A binder for this DUF433 domain-containing protein, from an unclassified Chloroflexota bacterium, has to cover exposed hydrophobic side chains while accommodating the arginines and backbone polar groups that lie among them. Burying the first is generally favorable, whereas burying the others without a partner is costly. Every structure and outcome here is computed, and none has been confirmed by experiment.

Target sequence: MATELKTEHPHIVRVPGVLGGEPIIAGTRVGVAFIARLVQAGEEPSEIVAAYPNLAPAAVYDAISYYLDHRDEIDALIADSTLEALAERYGFSVREDGKIVFGGSSGS

Starting binder, a 63-residue minibinder: MTLKEFVEMLKKNGVELPFLDFGEDYLKEGIDEEFILDVFYMIVQAYLVEEVKKGKRYKLNLQ

The binder's second helix lies against target I100 and F102. Its third helix runs past target L19, R29, Y90, F34 and R37, and its C-terminal loop follows target A51 to N54. Each mutant is compared with the reference, the best design so far, initially the starting binder.

The mutant F19L+L60D+L62F is predicted to underperform the reference by a wide margin. In the reference, binder F19 touches target I100, while loop residues L60 and L62 rest on target Y52 and hydrogen-bond through their backbones. The mutant yields no reliable pose. A charge at 60 or a bulky ring at 62 could disrupt the loop, but the changes cannot be separated.

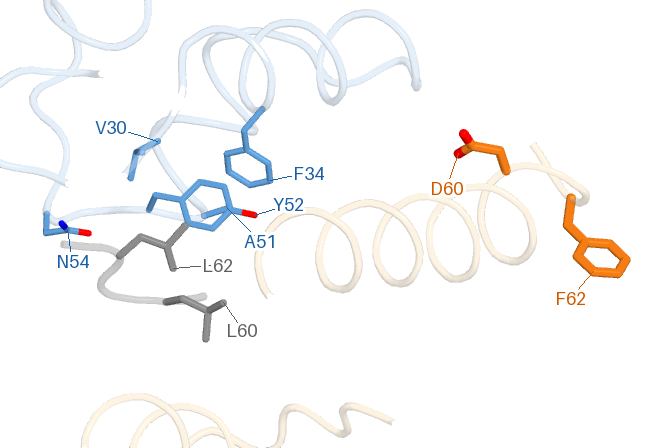
L62F and L60D, laid onto the earlier design's pose near target F34, A51 and Y52, with old side chains gray, new ones orange and target residues blue. Each close-up shows one of several predicted models, with close polar atoms joined by dashes; some don't hold up in repeat predictions, and the text doesn't count them.

With M42Q, in the third helix, predicted recognition of the target is intact. Glutamine keeps methionine's contacts with target L19, L86 and Y90 and adds a hydrogen bond to Y90. Binder D38, however, loses its packing on target L19 and its bond to the G20 backbone, perhaps offsetting the addition. The reference stays.

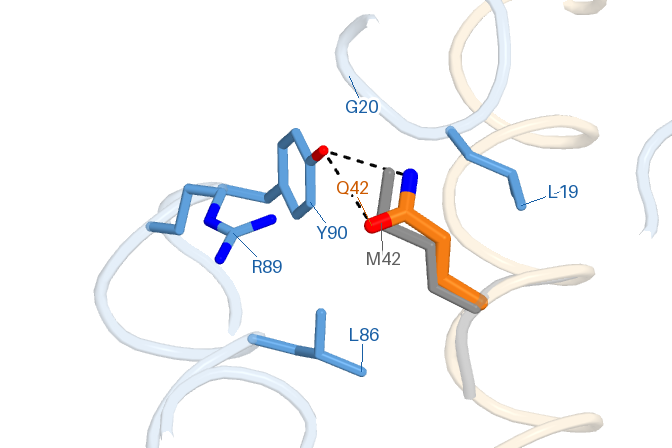
M42Q beside target L19, L86 and Y90.

The computed binding call for E50L is no change. This third-helix position gives up a salt bridge to target R37, and leucine finds no lasting partner, while binder K53 gains contact with target A41. The bridge appears dispensable here, and the reference stands.

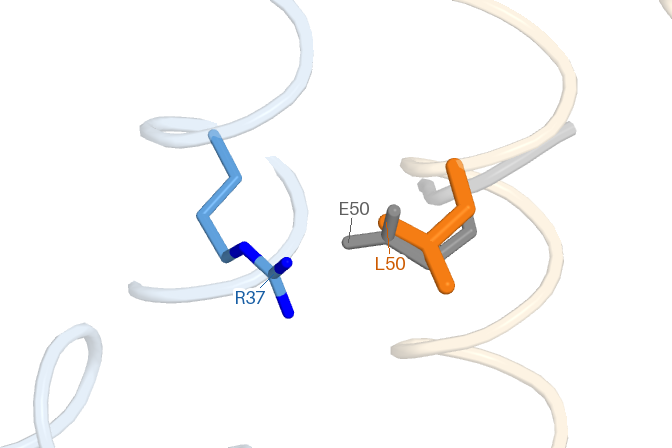
E50L near target R37.

In a word, the prediction for F22Y is better. Phenylalanine in the second helix lies on target I100 and F102, whereas tyrosine lies on K99. Binder Y26 now also reaches target K99 and binder I43 reaches I100, although binder V39 leaves target Y90. The hydroxyl may favor the more polar surroundings, or the benefit may come from repacking nearby. This mutant becomes the reference.

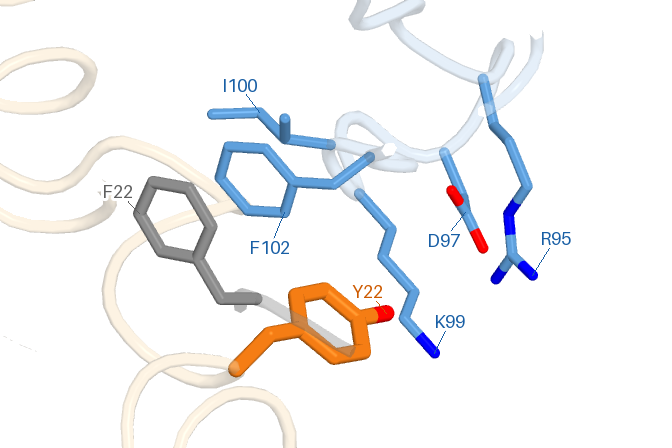
F22Y among target K99, I100 and F102.

For predicted binding, V15I+Y26F+I43L is inconsequential. Binder loop position 15 has no consistent target contact either way. F26 keeps target I100 and F102 but loses K99 and the hydrogen bond to the I100 backbone, and L43 retains only target F92. Binder V39 regains target Y90, which may compensate. The set is not carried forward.

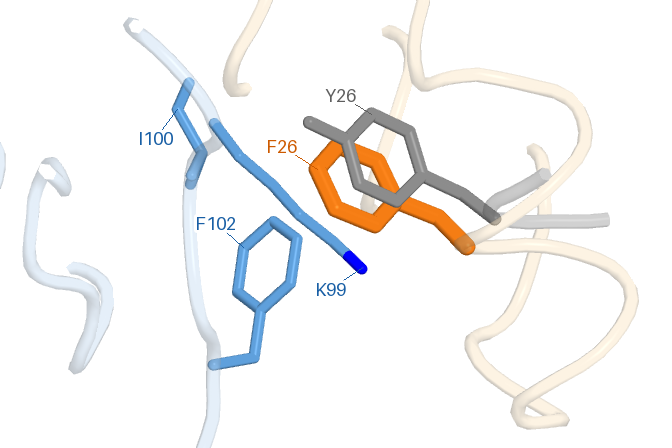
Y26F against target K99, I100 and F102.

L48T+L60M+L62I falls far below the reference in the prediction. Binder T48 keeps target F34 but loses Y52. In the loop, M60 only grazes target Y52, I62 loses V30 and F34, and the backbone bonds to target A51 and N54 disappear. The leucines probably position the loop for this pairing, although no single change can be blamed.

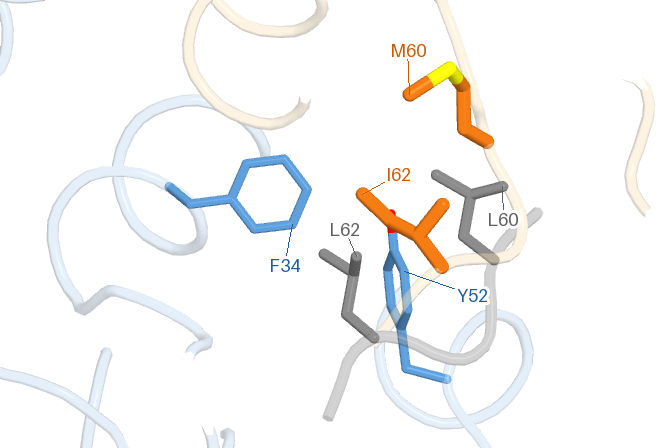
L62I and L60M near target F34 and Y52, with the old binder laid onto the new pose.

In the Y22I+I43K+Y58H mutant, modelled recognition is poorer. Binder I22 trades target K99 for F102, and position 58 remains marginal to the interface. K43 loses target F92 and brings a charge beside the hydrophobic L83 and I100, a plausible but unproven cost. A new salt bridge from binder R57 to target E47 does not rescue the set.

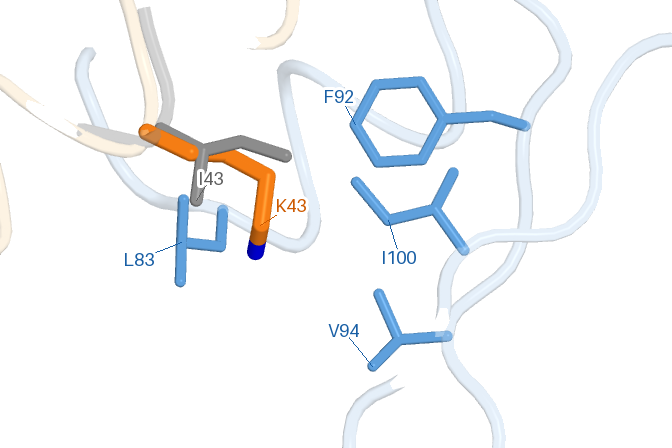
I43K among target L83, F92 and I100.

For Q45M, the predicted call is a gain. Glutamine in the third helix hydrogen-bonds to the backbone of target R29 and G31 and touches F34. Methionine gives up those bonds but keeps F34, and binder D38 and V39 both gain contact with target Y90. A flexible nonpolar chain may suit this spot better than an amide, which must shed water to make its bonds. Q45M joins F22Y in the reference.

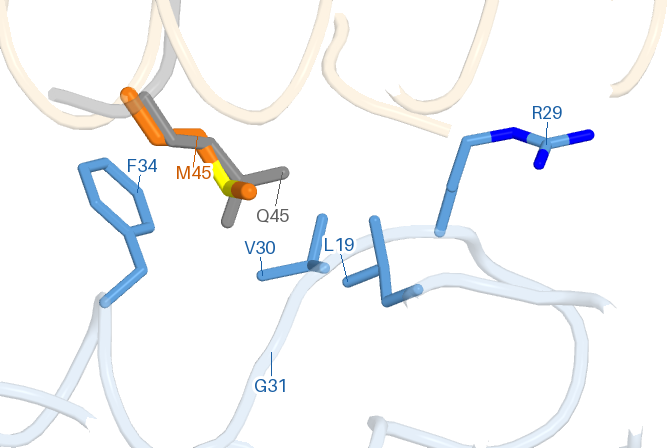
Q45M beside target R29, G31 and F34.

Y26F+I36V+L37Y is, by prediction, much worse. Binder F26 again loses target K99 and the bond to the I100 backbone, while V36 still touches target F102 and Y37 still touches R29. Elsewhere, binder Y22 loses a hydrogen bond to target D97, and D38 leaves target Y90. Y26F was tolerated in an earlier combination, so suspicion falls on 36 and 37, without proof.

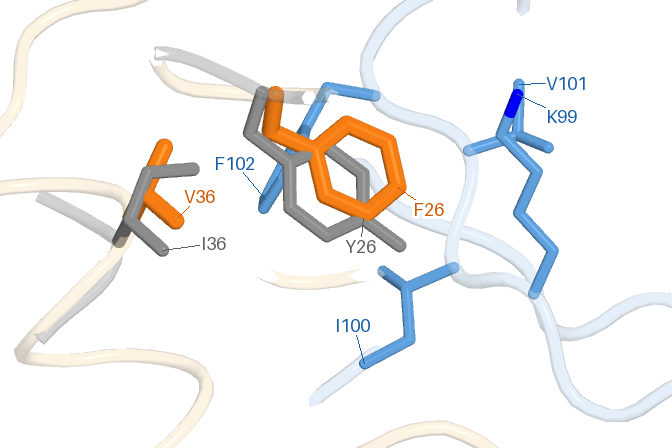
Y26F and I36V near target K99, I100 and F102.

K59I is expected to be immaterial to binding. Either side chain at this loop position rests on target P53, so the contact seems not to need a charge. Binder I36 loses its contact with target F102, and the reference is kept.

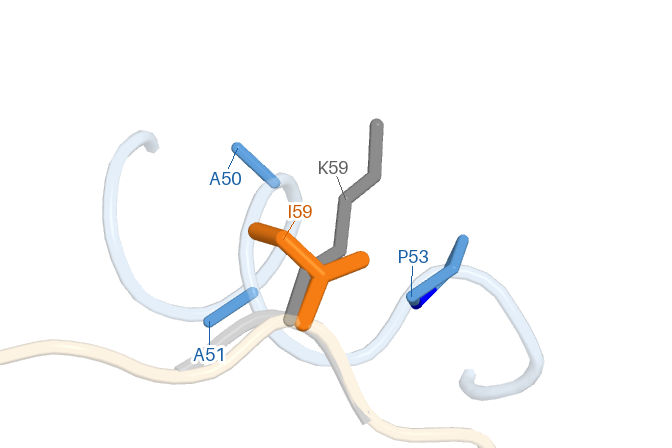
K59I beside target P53.

Y41I is predicted to underperform the reference. Both residues touch target R29 from the third helix, but binder D38 loses target Y90 and binder I43 loses I100. A flat ring can lie along an arginine as a branched aliphatic chain cannot, so the exchange may unsettle the helix.

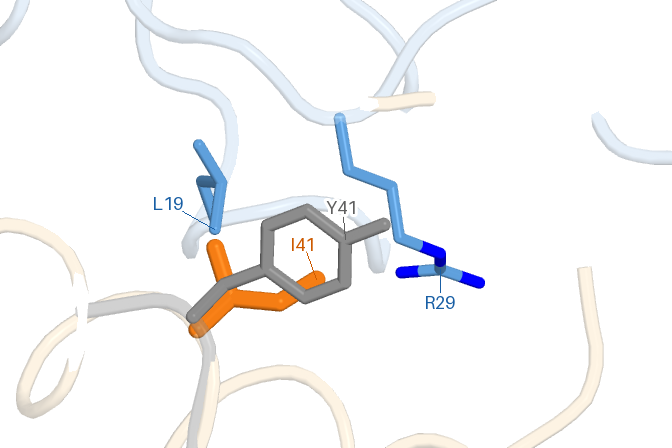
Y41I near target L19 and R29.

With M42Q+A46D+K59I, computed recognition improves. Binder Q42 preserves the packing on target L19, L86 and Y90 and hydrogen-bonds to E22 and Y90, while I59 stays on target P53. Where A46 scarcely reached target R37, D46 forms a salt bridge. The other two changes were each neutral alone, which points toward A46D, but it is never tested singly and they may cooperate. All three enter the reference.

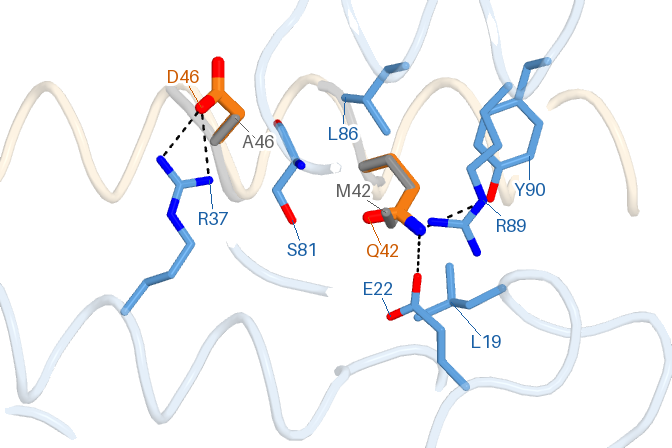
M42Q and A46D among target L19, E22, R37 and Y90.

The modelled call for L37N is a large loss. Leucine in the third helix lies against target R29, whereas asparagine makes no stable contact, and binder E34 loses its salt bridge to that arginine. Contacts around target D97 to F102 also rearrange. Leucine probably holds the arginine's aliphatic stem in place, and asparagine is less suited to a helix as well.

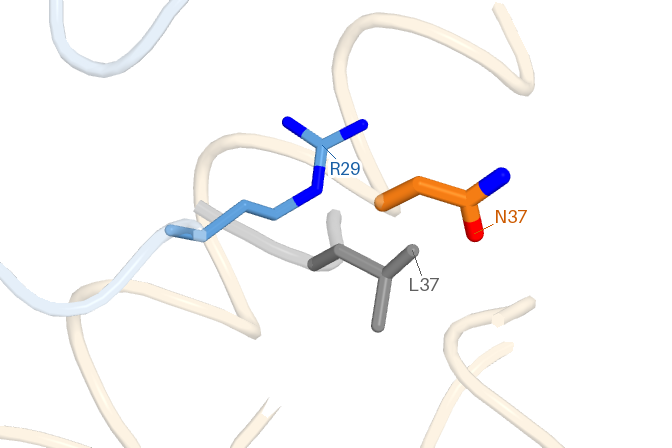
L37N near target R29.

The predicted verdict on Y22F+Y41F+I59K is worse. Binder positions 22, 41 and 59 still touch target K99, R29 and P53, respectively, so the contacts do not explain the decline. The set removes two hydroxyls and restores a charge, and the reference is retained.

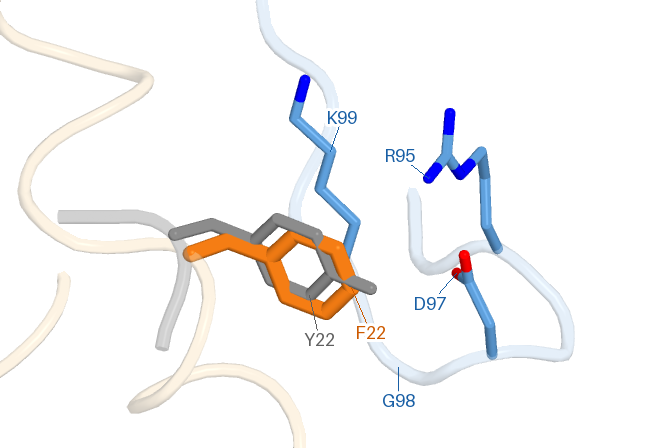
Y22F near target D97, G98 and K99.

Y22F alone makes little difference to predicted binding, and tyrosine stays. Phenylalanine now remains on target K99, although binder P18 loses target G98. The earlier advantage of tyrosine thus seems to depend on context. Since lysine and isoleucine at 59 also proved comparable, Y41F is the likeliest, though unisolated, cause of the preceding decline.

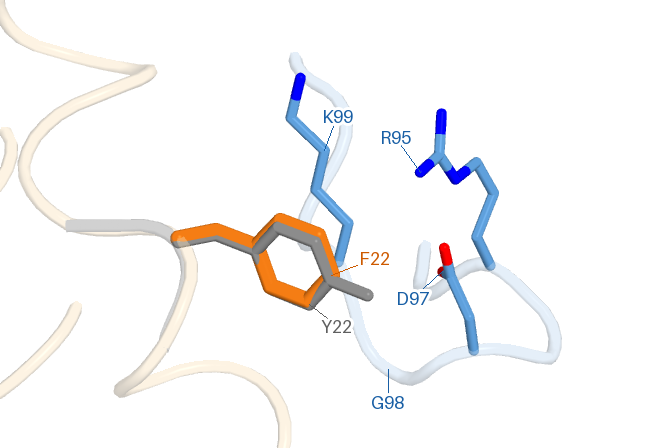
Y22F beside target D97, G98 and K99.

D38E is computed to trail the reference badly. Aspartate in the third helix touches target V18, L19 and Y90, bonds to the L19 backbone and forms a salt bridge with R29. Glutamate keeps the backbone bond and adds one to Y90, but loses V18 and the bridge, while binder Q42 loses its bond to target E22. One extra methylene apparently puts the charge in the wrong place.

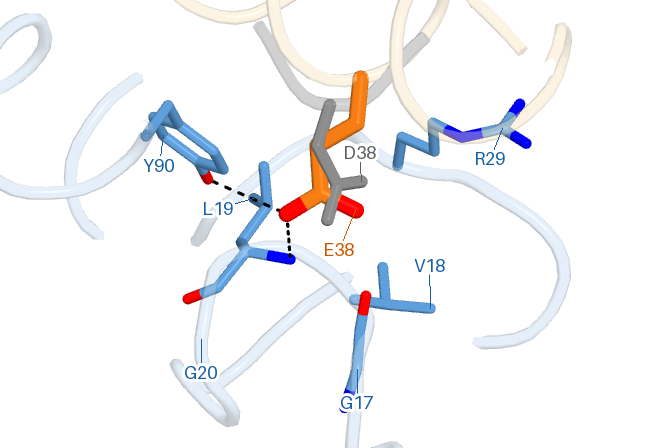
D38E among target V18, L19, R29 and Y90.

In the D25E+D38N+L60I mutant, predicted recognition is weaker. Binder E25 gains a salt bridge to target K99, and I60 preserves leucine's contacts with target A51 and Y52. N38 has aspartate's length without its charge and only brushes the target loop, losing both the R29 bridge and the L19 backbone bond. That is the likeliest cost, although the changes come together.

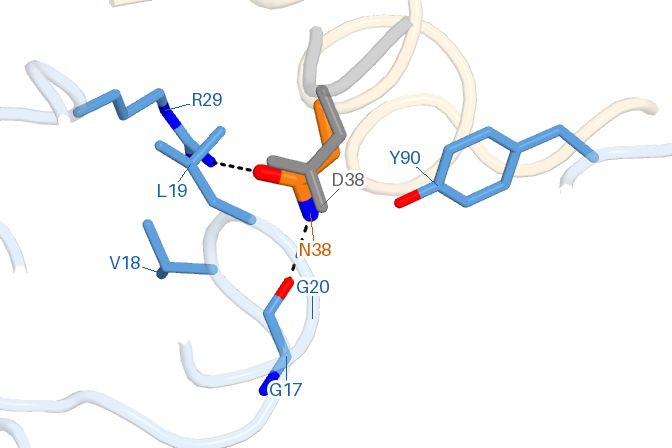
D38N near target V18, L19 and R29.

The best design overall carries F22Y, M42Q, Q45M, A46D and K59I. It is predicted to bind far better than the starting binder, with a confidently modelled interface.

Final sequence: MTLKEFVEMLKKNGVELPFLDYGEDYLKEGIDEEFILDVFYQIVMDYLVEEVKKGKRYILNLQ

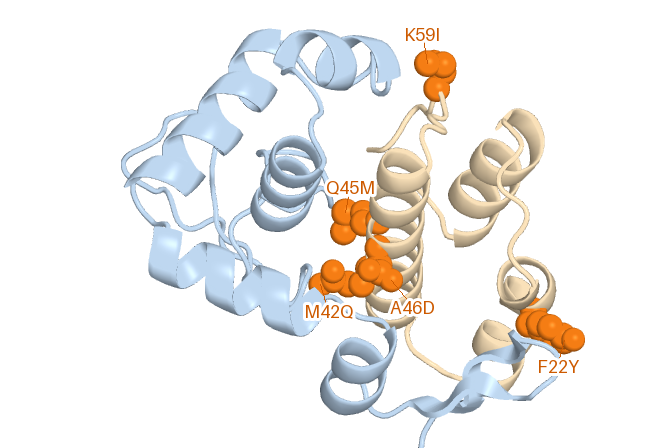
The final complex, with the target pale blue, the binder pale orange and side chains that differ from the start as orange spheres.

The predictions favor, above all, a close fit around target R29: a short acid at binder 38 to join that arginine and the L19 backbone, leucine at 37, and tyrosine at 41. They favor methionine at binder 45 against target F34, and glutamine at 42 together with aspartate at 46, which pair with target E22, Y90 and R37. Hydrophobic binder residues 35, 36, 39 and 43 cover the patch around target Y90, F92 and F102, with aromatic rings at 22 and 26 beside target K99. Leucines at binder 60 and 62 accompany the backbone pairing with target A51 and N54, while positions 50 and 59 are more permissive.

The changes to avoid are lengthening the acid at 38, placing a small polar residue at 37 and replacing the ring at 41 with a branched chain. Evidence from combined changes also argues against neutralizing 38, charging 43 or altering both loop leucines at once.